Substitutions in a nanobody designed against a MarR family regulator

The target, a MarR family DNA-binding transcriptional regulator from Pseudomonadota, had the sequence: MEAFFFGYQAFTAKPDEMLARRGLSRVHHRILFFIARYPGLSVKELLGYLGVSKQALSTPLRQLVEMRLVQSVTAEDDKRKRLLGFTAEGAKLEQALRREQARILQRVFAETGEQAVEGWLAVNRALSAGRLAGGEED

The starting nanobody had the sequence: EVQLVESGGGLVQAGGSLRLSCVASGIIISNNFMAWYRQPPGNERDWVATIVRSYTLYADSVKGRFTVSRDNAKNTLYLQMNSLEPEDTATYYCWDQTNNIWGQGTLVTVSS

Predicted complex (target, then binder):
């Protein structure tokens, strides 16, 4: 339990500093992560991945749109469907955050070796089974 | 390996039309979140239009004059530019957010 907690804390420390400089928090990072993973995802799909209420999402998502980091594209013939992606600036921010996390992982993977990486992947896949399908898989 | 290549830029008189192409190789762009940006001389890169699946969004300055479209069979993104104005003079770039790749740009010059 402690290893998971402290590993997570270390993994997120630098990205949290980078976001805080822009007045942004962890919830914004999670939004950016899923938009990067699934460009063009709907707001409904994003809610499913985050596992939060519509109310909990609406303010941080609106902030990202107002800051011109995220675009919300509405269909002409279906105003209820909103698809999400980055602006060029939003993509640049997410890429910078991801680079810092990749730097940490690259160092740790080099120190612990290939078998540890495979074990880490296997554990996380088992832990997230059934939840990882977040709106894509049935 | 993976590239976006813009073409179709050039010199055109005000009121004229141009069609820009962005040909993708090494990736499939159908359904991708893609955009056109432009950079006027001496200025920052400005957003022009976005397409994702069949959905489009336009900057106010180009609404009604520009149309973004995609030909999946040719793996090509287009920007149809009508009623061109001197203010449209810029280098035009296509961008694929899904793969985070930019093209090299194509210059459009609109003379009065």
């Amino acid at each position: 339990m402690e290893a998971f907690f402290f590993g997570y804390q270390a993994f997120t420390a630098k990205p949290d500093e980078m976001l805080a400089r822009r007045g942004l928090s962890r919830v914004h990072h999670r939004i950016l992560f899923f938009i990067a993973r699934y460009p063009g995802l709907s707001v409904k799909e994003l809610l499913g991945y985050l596992g939060v209420s519509k109310q909990a999402l609406s303010t941080p998502l609106r902030q990202l749109v107002e800051m011109r980091l995220v675009q919300s594209v509405t269909a002409e013939d279906d105003k209820r469907k909103r698809l999400l992606g980055f602006t060029a600036e939003g993509a640049k921010l997410e890429q910078a955050l991801r680079r810092e996390q990749a730097r940490i992982l690259q160092r740790v993977f080099a120190e612990t070796g290939e078998q540890a990486v495979e074990g880490w992947l296997a554990v996380n896949r088992a832990l997230s089974a059934g939840r990882l399908a977040g709106g894509e898989e049935d | 390996e993976v590239q976006l290549v813009e073409s179709g830029g050039g010199l055109v008189q005000a009121g004229g039309s141009l069609r820009l192409s962005c040909v993708a190789s090494g990736i499939i762009i159908s359904n991708n979140f893609m955009a056109w940006y432009r950079q006027p001389p001496g200025n920052e890169r400005d957003w022009v239009a976005t397409i994702v699946r069949s959905y489009t969004l336009y900057a106010d300055s180009v609404k009604g004059r520009f149309t973004v479209s995609r030909d999946n069979a040719k793996n090509t993104l287009y920007l149809q530019m009508n009623s061109l104005e001197p203010e449209d003079t810029a280098t035009y770039y296509c961008w694929d957010q899904t793969n985070n790749i930019w093209g090299q740009g194509t210059l459009v010059t609109v003379s009065s």

The site on the target combined strand residues (Gln71, Val73 and Leu83 to Phe86), loop residues (Pro39, Ala75, Lys81 and Thr87) and one side of a helix (Ala88, Ala91 and Gln95). The nanobody covered the strands mainly with CDR1 and CDR2, while CDR3 and framework residues reached the helix. Residues are numbered sequentially along each chain, without an antibody numbering scheme. All structures and binding effects described here were computed, and none was measured. Each variant was made from the best design so far and compared with it.

1. Val52Ala, in CDR2, gave a much poorer predicted binder. The valine had rested against the target's Val73 and Leu83, and with alanine no reliable binding pose emerged. Removing two methyl groups probably left this hydrophobic patch poorly covered, and the starting design was retained.

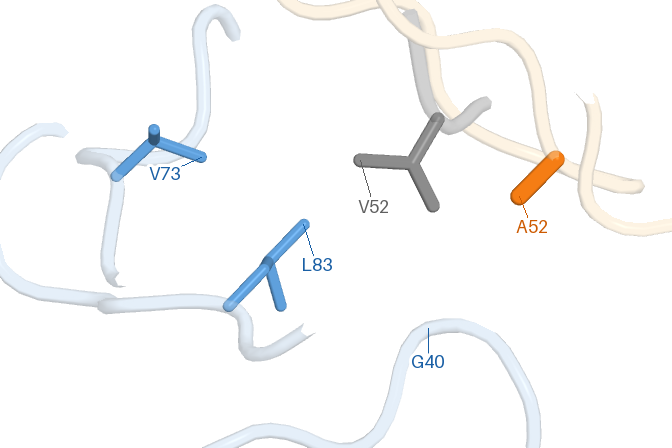
Val52Ala near target Gly40, Val73 and Leu83, with the old side chain in gray, the new one in orange and the target's residues in blue. Each close-up shows one of several predicted models, with close polar atoms joined by dashes; the text follows the consensus of the predictions, so the two can differ.

2. Phe33His, in CDR1, was computed to be strongly unfavorable. The phenyl ring had lain over target Val73, Leu84 and Gly85, whereas the histidine variant could not be placed with confidence. A smaller, more polar ring may be a poor match for this largely nonpolar strand surface.

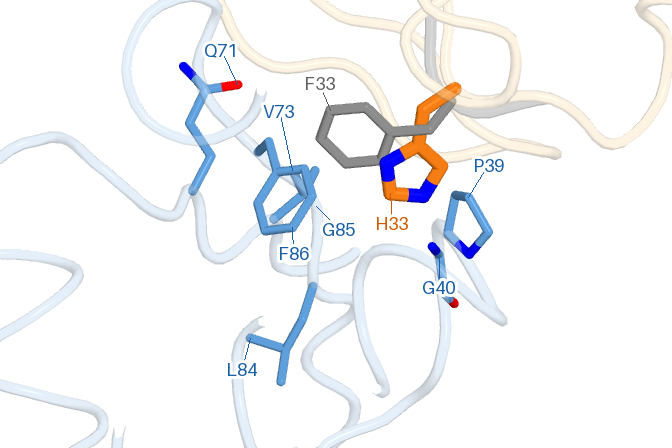
Phe33His in superimposed designs, near target Val73, Leu84 and Gly85.

3. Phe33Trp in CDR1 together with Leu57Arg in CDR2 brought a large predicted loss. Both original residues had touched target Val73, and the variant had no dependable pose. Since one substitution enlarged a ring while the other introduced a charge, the loss could not be assigned to either.

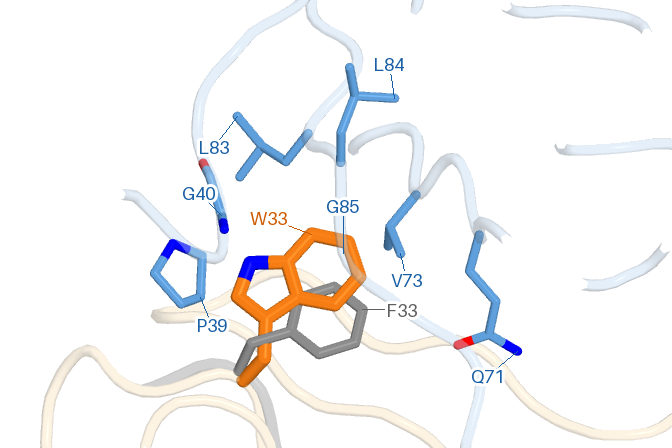
Phe33Trp in superimposed designs, near target Val73, Leu83, Leu84 and Gly85.

4. Leu57Met was predicted to destabilize the complex severely. Leucine had packed against target Val73, but the methionine variant's placement was uncertain. Methionine is also hydrophobic, so its longer, more flexible shape may have been the difficulty.

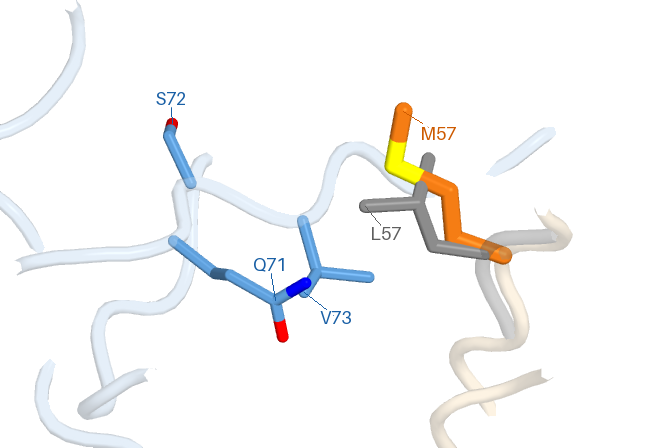
Leu57Met in superimposed designs, beside target Gln71, Ser72 and Val73.

5. Arg53Tyr, in CDR2, produced a far poorer predicted binder. Arginine had leaned on target Leu83 while lying close to the like charge of target Lys81. Tyrosine removed that potential repulsion, yet no convincing pose remained, perhaps because a rigid ring could not follow the path of the flexible arginine chain.

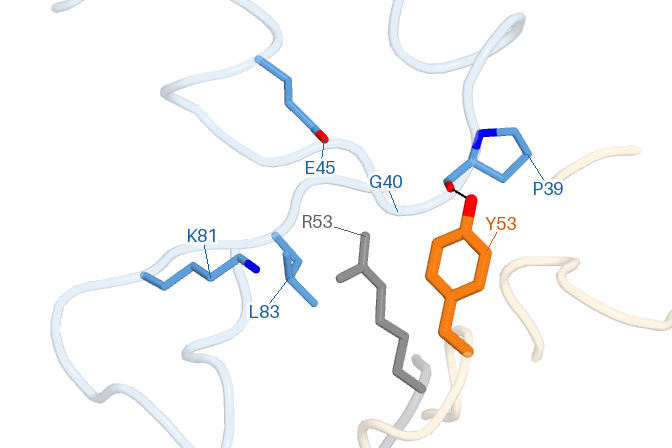
Arg53Tyr near target Pro39, Gly40, Lys81 and Leu83.

6. Thr98Val, in CDR3, was a predicted gain. Both residues packed against Pro39 in a target loop. Valine has nearly the shape of threonine, with a methyl in place of the hydroxyl, and probably suited the nonpolar proline ring better. This variant became the best design so far.

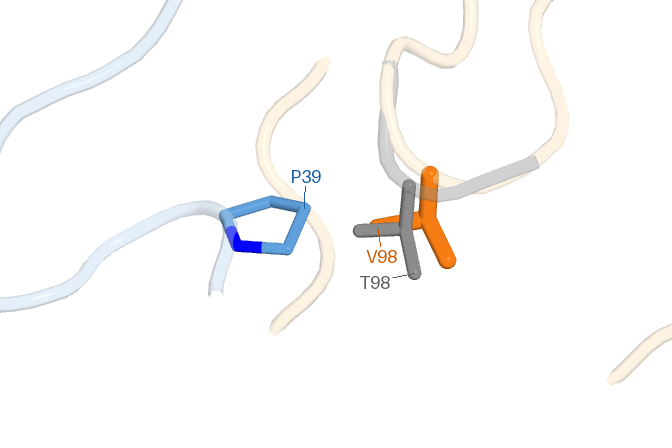
Thr98Val beside target Pro39.

7. Leu57Lys was computed to be highly unfavorable. In place of leucine's contact with target Val73, there was no well-defined pose. Lysine, like methionine, extends farther than leucine, and it would also have brought a charge to a nonpolar contact. The design carrying Val98 stayed in place.

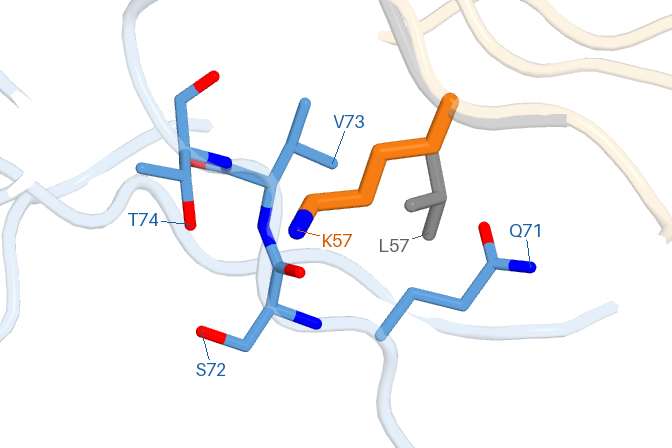
Leu57Lys in superimposed designs, beside target Gln71 to Thr74.

8. Phe33Trp, this time alone, was predicted to stabilize the complex. Tryptophan kept the contacts with target Val73, Leu84 and Gly85, added Gly40, Gln71 and Leu83, and donated a hydrogen bond to the backbone of Phe86. The nanobody's Gln97 also gained a hydrogen bond to the backbone of target Ile35. The broader indole ring appeared to cover the strands more fully, and Trp33 was carried forward with Val98. In hindsight, Leu57Arg was the likelier cause of the loss in variant 3, although that variant also lacked Val98.

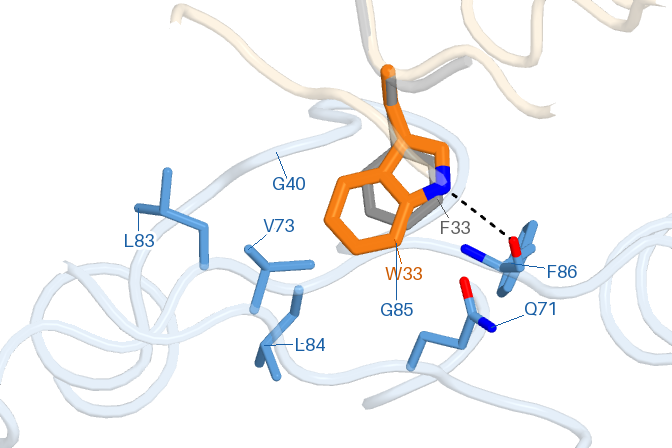
Phe33Trp among target Gly40, Gln71, Val73 and Leu83 to Phe86.

9. Gln97Ile, in CDR3, led to a large predicted loss. Glutamine had hydrogen-bonded to the target backbone at Ile35 and Phe86 and packed against Pro39 and Phe86. With isoleucine the pose became unreliable. A branched hydrocarbon side chain cannot form such bonds, which probably outweighed any benefit from its hydrophobicity.

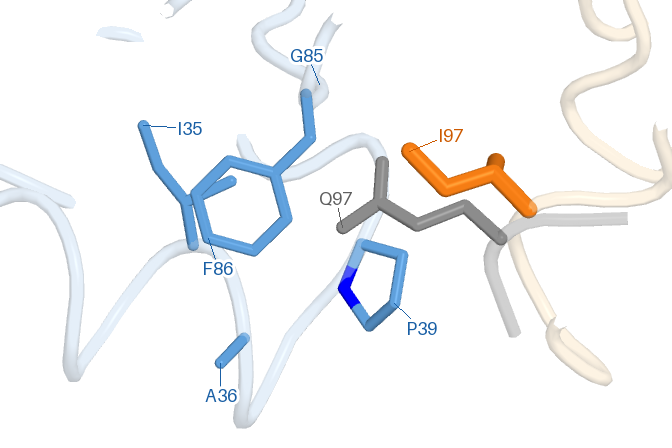
Gln97Ile near target Ile35, Pro39, Gly85 and Phe86.

10. Tyr55Ile in CDR2, combined with Val98Phe in CDR3, made a much poorer predicted binder. Tyrosine had covered target Ala75 and Leu83, and valine had met Pro39, but the variant lacked a trustworthy pose. Either the removal of a ring at one position or the added bulk at the other could have been responsible.

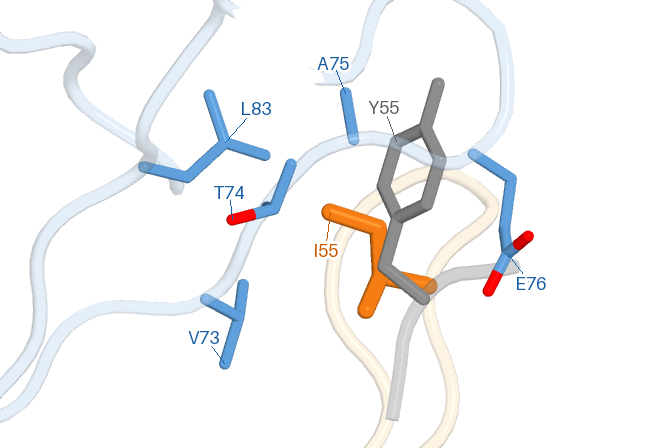
Tyr55Ile near target Val73, Ala75, Glu76 and Leu83.

11. Tyr55Phe left predicted binding essentially unchanged. Phenylalanine packed against target Ala75 and Leu83 just as tyrosine had, suggesting that the ring supplied the contact and the hydroxyl contributed little. The best design so far kept Tyr55.

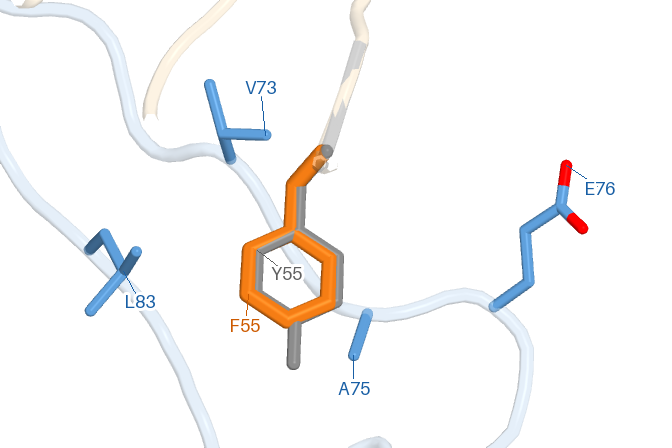
Tyr55Phe near target Ala75 and Leu83.

12. Arg53Trp was predicted to destabilize the complex greatly. The like-charge pairing with target Lys81 disappeared, but tryptophan only grazed Leu83, against which arginine had packed. Together with the tyrosine result, this suggested that a bulky aromatic group fitted poorly here.

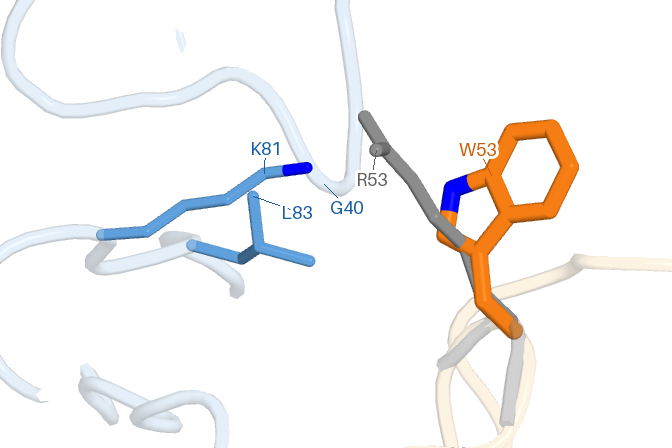
Arg53Trp near target Gly40, Lys81 and Leu83.

13. Arg53Lys was computed to be about neutral. Lysine preserved the packing against target Leu83 and, though still positive, no longer lay close to Lys81. A long, flexible chain thus seemed to matter more than relief of the nearby repulsion. Arg53 was retained.

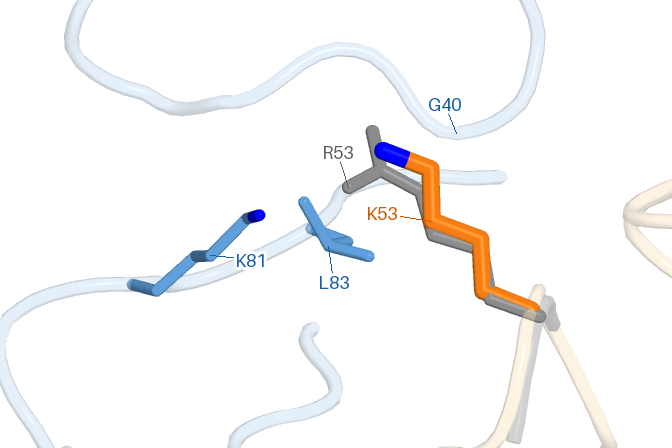
Arg53Lys near target Gly40, Lys81 and Leu83.

14. Trp33Gln resulted in a steep predicted loss. Tryptophan had spanned target Gly40, Gln71, Val73 and Leu83 to Gly85 and bonded to the Phe86 backbone, whereas glutamine yielded no credible pose. Glutamine can also donate a hydrogen bond, so the result, like that for histidine, pointed to a need for a broad hydrophobic face.

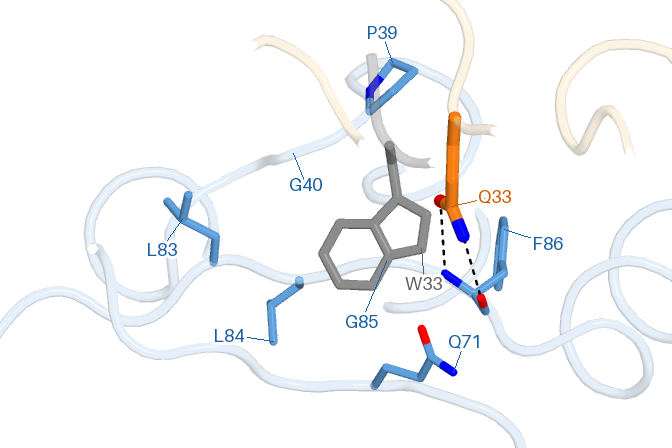
Trp33Gln near target Gly40, Gln71 and Leu83 to Phe86.

15. Thr50Tyr, in CDR2, was computed to be very unfavorable. Threonine had formed a hydrogen bond with target Gln71, and the tyrosine variant did not settle into a clear pose. Tyrosine carries its hydroxyl much farther from the backbone, so it probably both missed that partner and crowded the interface.

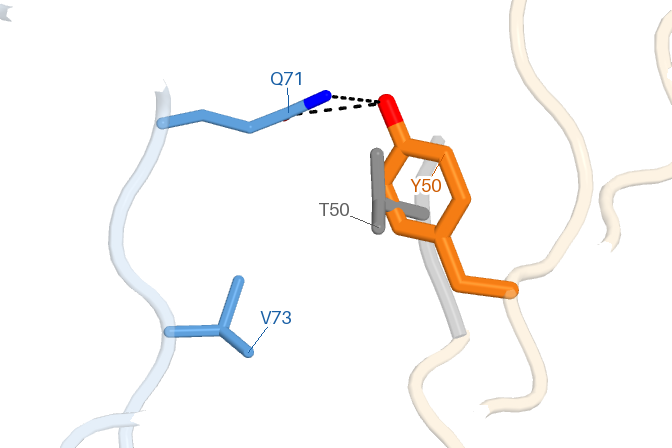
Thr50Tyr beside target Gln71 and Val73.

16. Thr50Asn with Leu57Arg gave a far poorer predicted binder. The original residues had provided a hydrogen bond to target Gln71 and packing against Val73, respectively, and the variant's pose was too uncertain to interpret. Arginine fitted the pattern of long side chains faring badly at position 57, but neither substitution was tested alone.

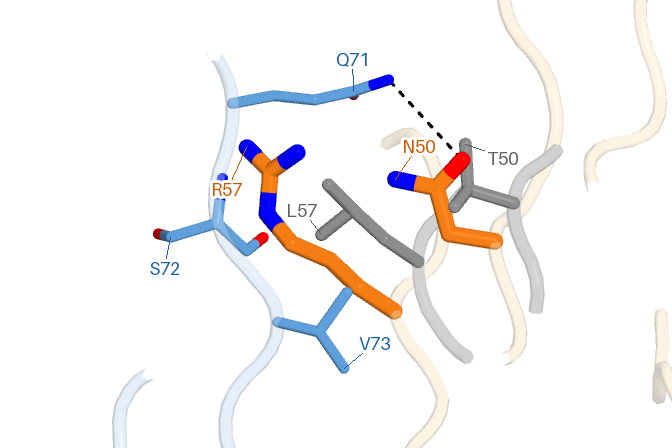
Thr50Asn and Leu57Arg near target Gln71, Ser72 and Val73.

17. Leu57Ala in CDR2 with Asn99Ser in CDR3 yielded a better predicted binder. Alanine still touched target Val73, and serine brushed target Gln95, where asparagine had made no consistent contact. The whole nanobody shifted, so that its Trp47 reached target Val73 and its Val52 met Pro39 and Gly40. In exchange, Trp33 lost its contact with target Gln71 and its bond to the Phe86 backbone, and framework Tyr37 lost its bond to the backbone of target Ala88. The smaller residue at position 57 may have allowed this movement, but the two effects could not be separated. Both substitutions were carried forward.

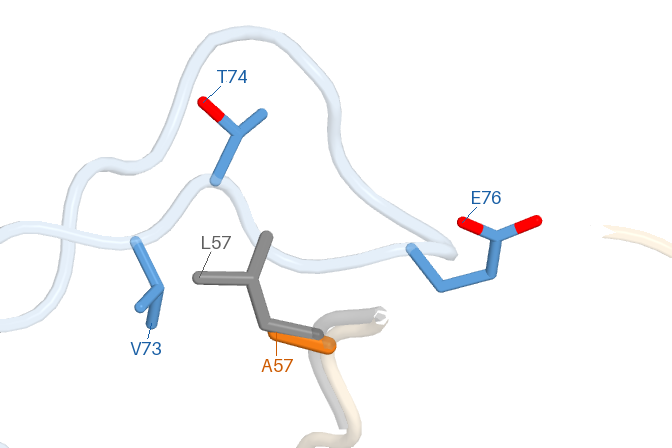
Leu57Ala in superimposed designs, near target Val73, Thr74 and Glu76.

18. Arg53Tyr in CDR2 with Asn100Asp in CDR3 was a large predicted loss. In the shifted pose, arginine had hydrogen-bonded to the target backbone at Pro39 and Gly40, while asparagine had bonded to the Ala88 backbone and packed against Ala91. The variant could not be positioned reliably. Tyrosine had already fared badly in the earlier pose, and aspartate lacks asparagine's side-chain hydrogen-bond donor, so either could have contributed.

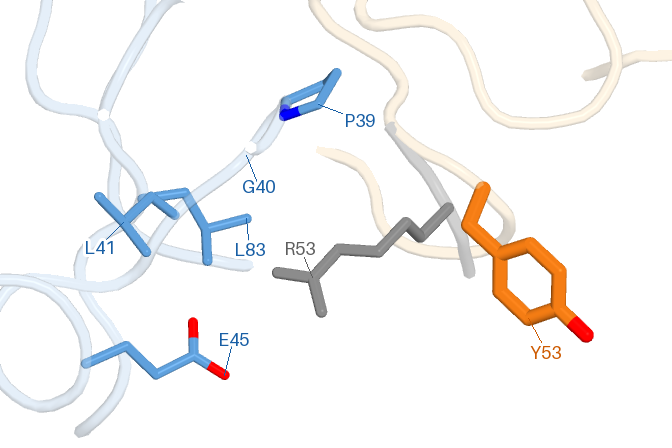
Arg53Tyr in superimposed designs, near target Pro39, Gly40 and Leu83.

The best design overall was variant 17, carrying Phe33Trp, Leu57Ala, Thr98Val and Asn99Ser. It was a far better predicted binder than the starting nanobody, and its interface was modelled with confidence.

Its sequence was: EVQLVESGGGLVQAGGSLRLSCVASGIIISNNWMAWYRQPPGNERDWVATIVRSYTAYADSVKGRFTVSRDNAKNTLYLQMNSLEPEDTATYYCWDQVSNIWGQGTLVTVSS

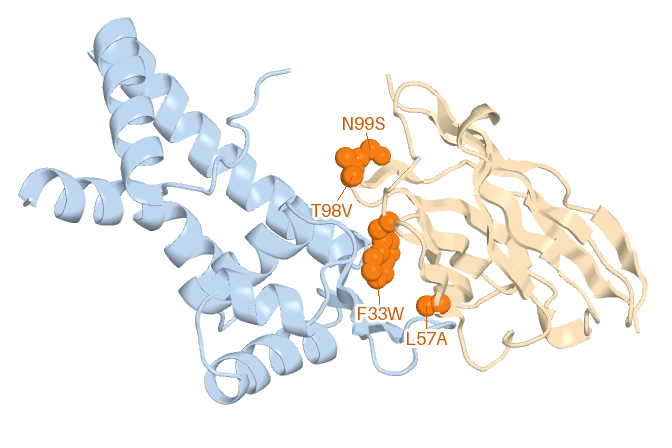
The final complex, with the target in pale blue, the nanobody in pale orange and the side chains that differ from the start as orange spheres.

The predictions favored broad hydrophobic coverage of the target's strands around Val73 and Leu83 to Gly85. On the nanobody, this meant tryptophan at position 33, valine rather than alanine at 52, and an aromatic ring at 55, where tyrosine and phenylalanine served equally. Alanine at 57 was favored in combination with Ser99. Valine was preferred to threonine at 98 when it faced target Pro39, although that contact did not persist in the final pose.

Around this core, the predictions favored keeping hydrogen bonds to the target's backbone: from Gln97 to Phe86, from Arg53 to Pro39 and Gly40, and from Asn100 to Ala88. Lysine was an adequate replacement at 53, but was tested only before the pose shifted. The nanobody's Trp47, Trp95 and Trp102 added packing across the strands and helix, and its Thr56 and Tyr58 met target Glu76, though none of these was varied.

The computed results argued against smaller polar residues at nanobody position 33, long side chains at 57, aromatic bulk at 50 or 53, and exchanging the hydrogen-bonding Gln97 for a hydrophobic residue.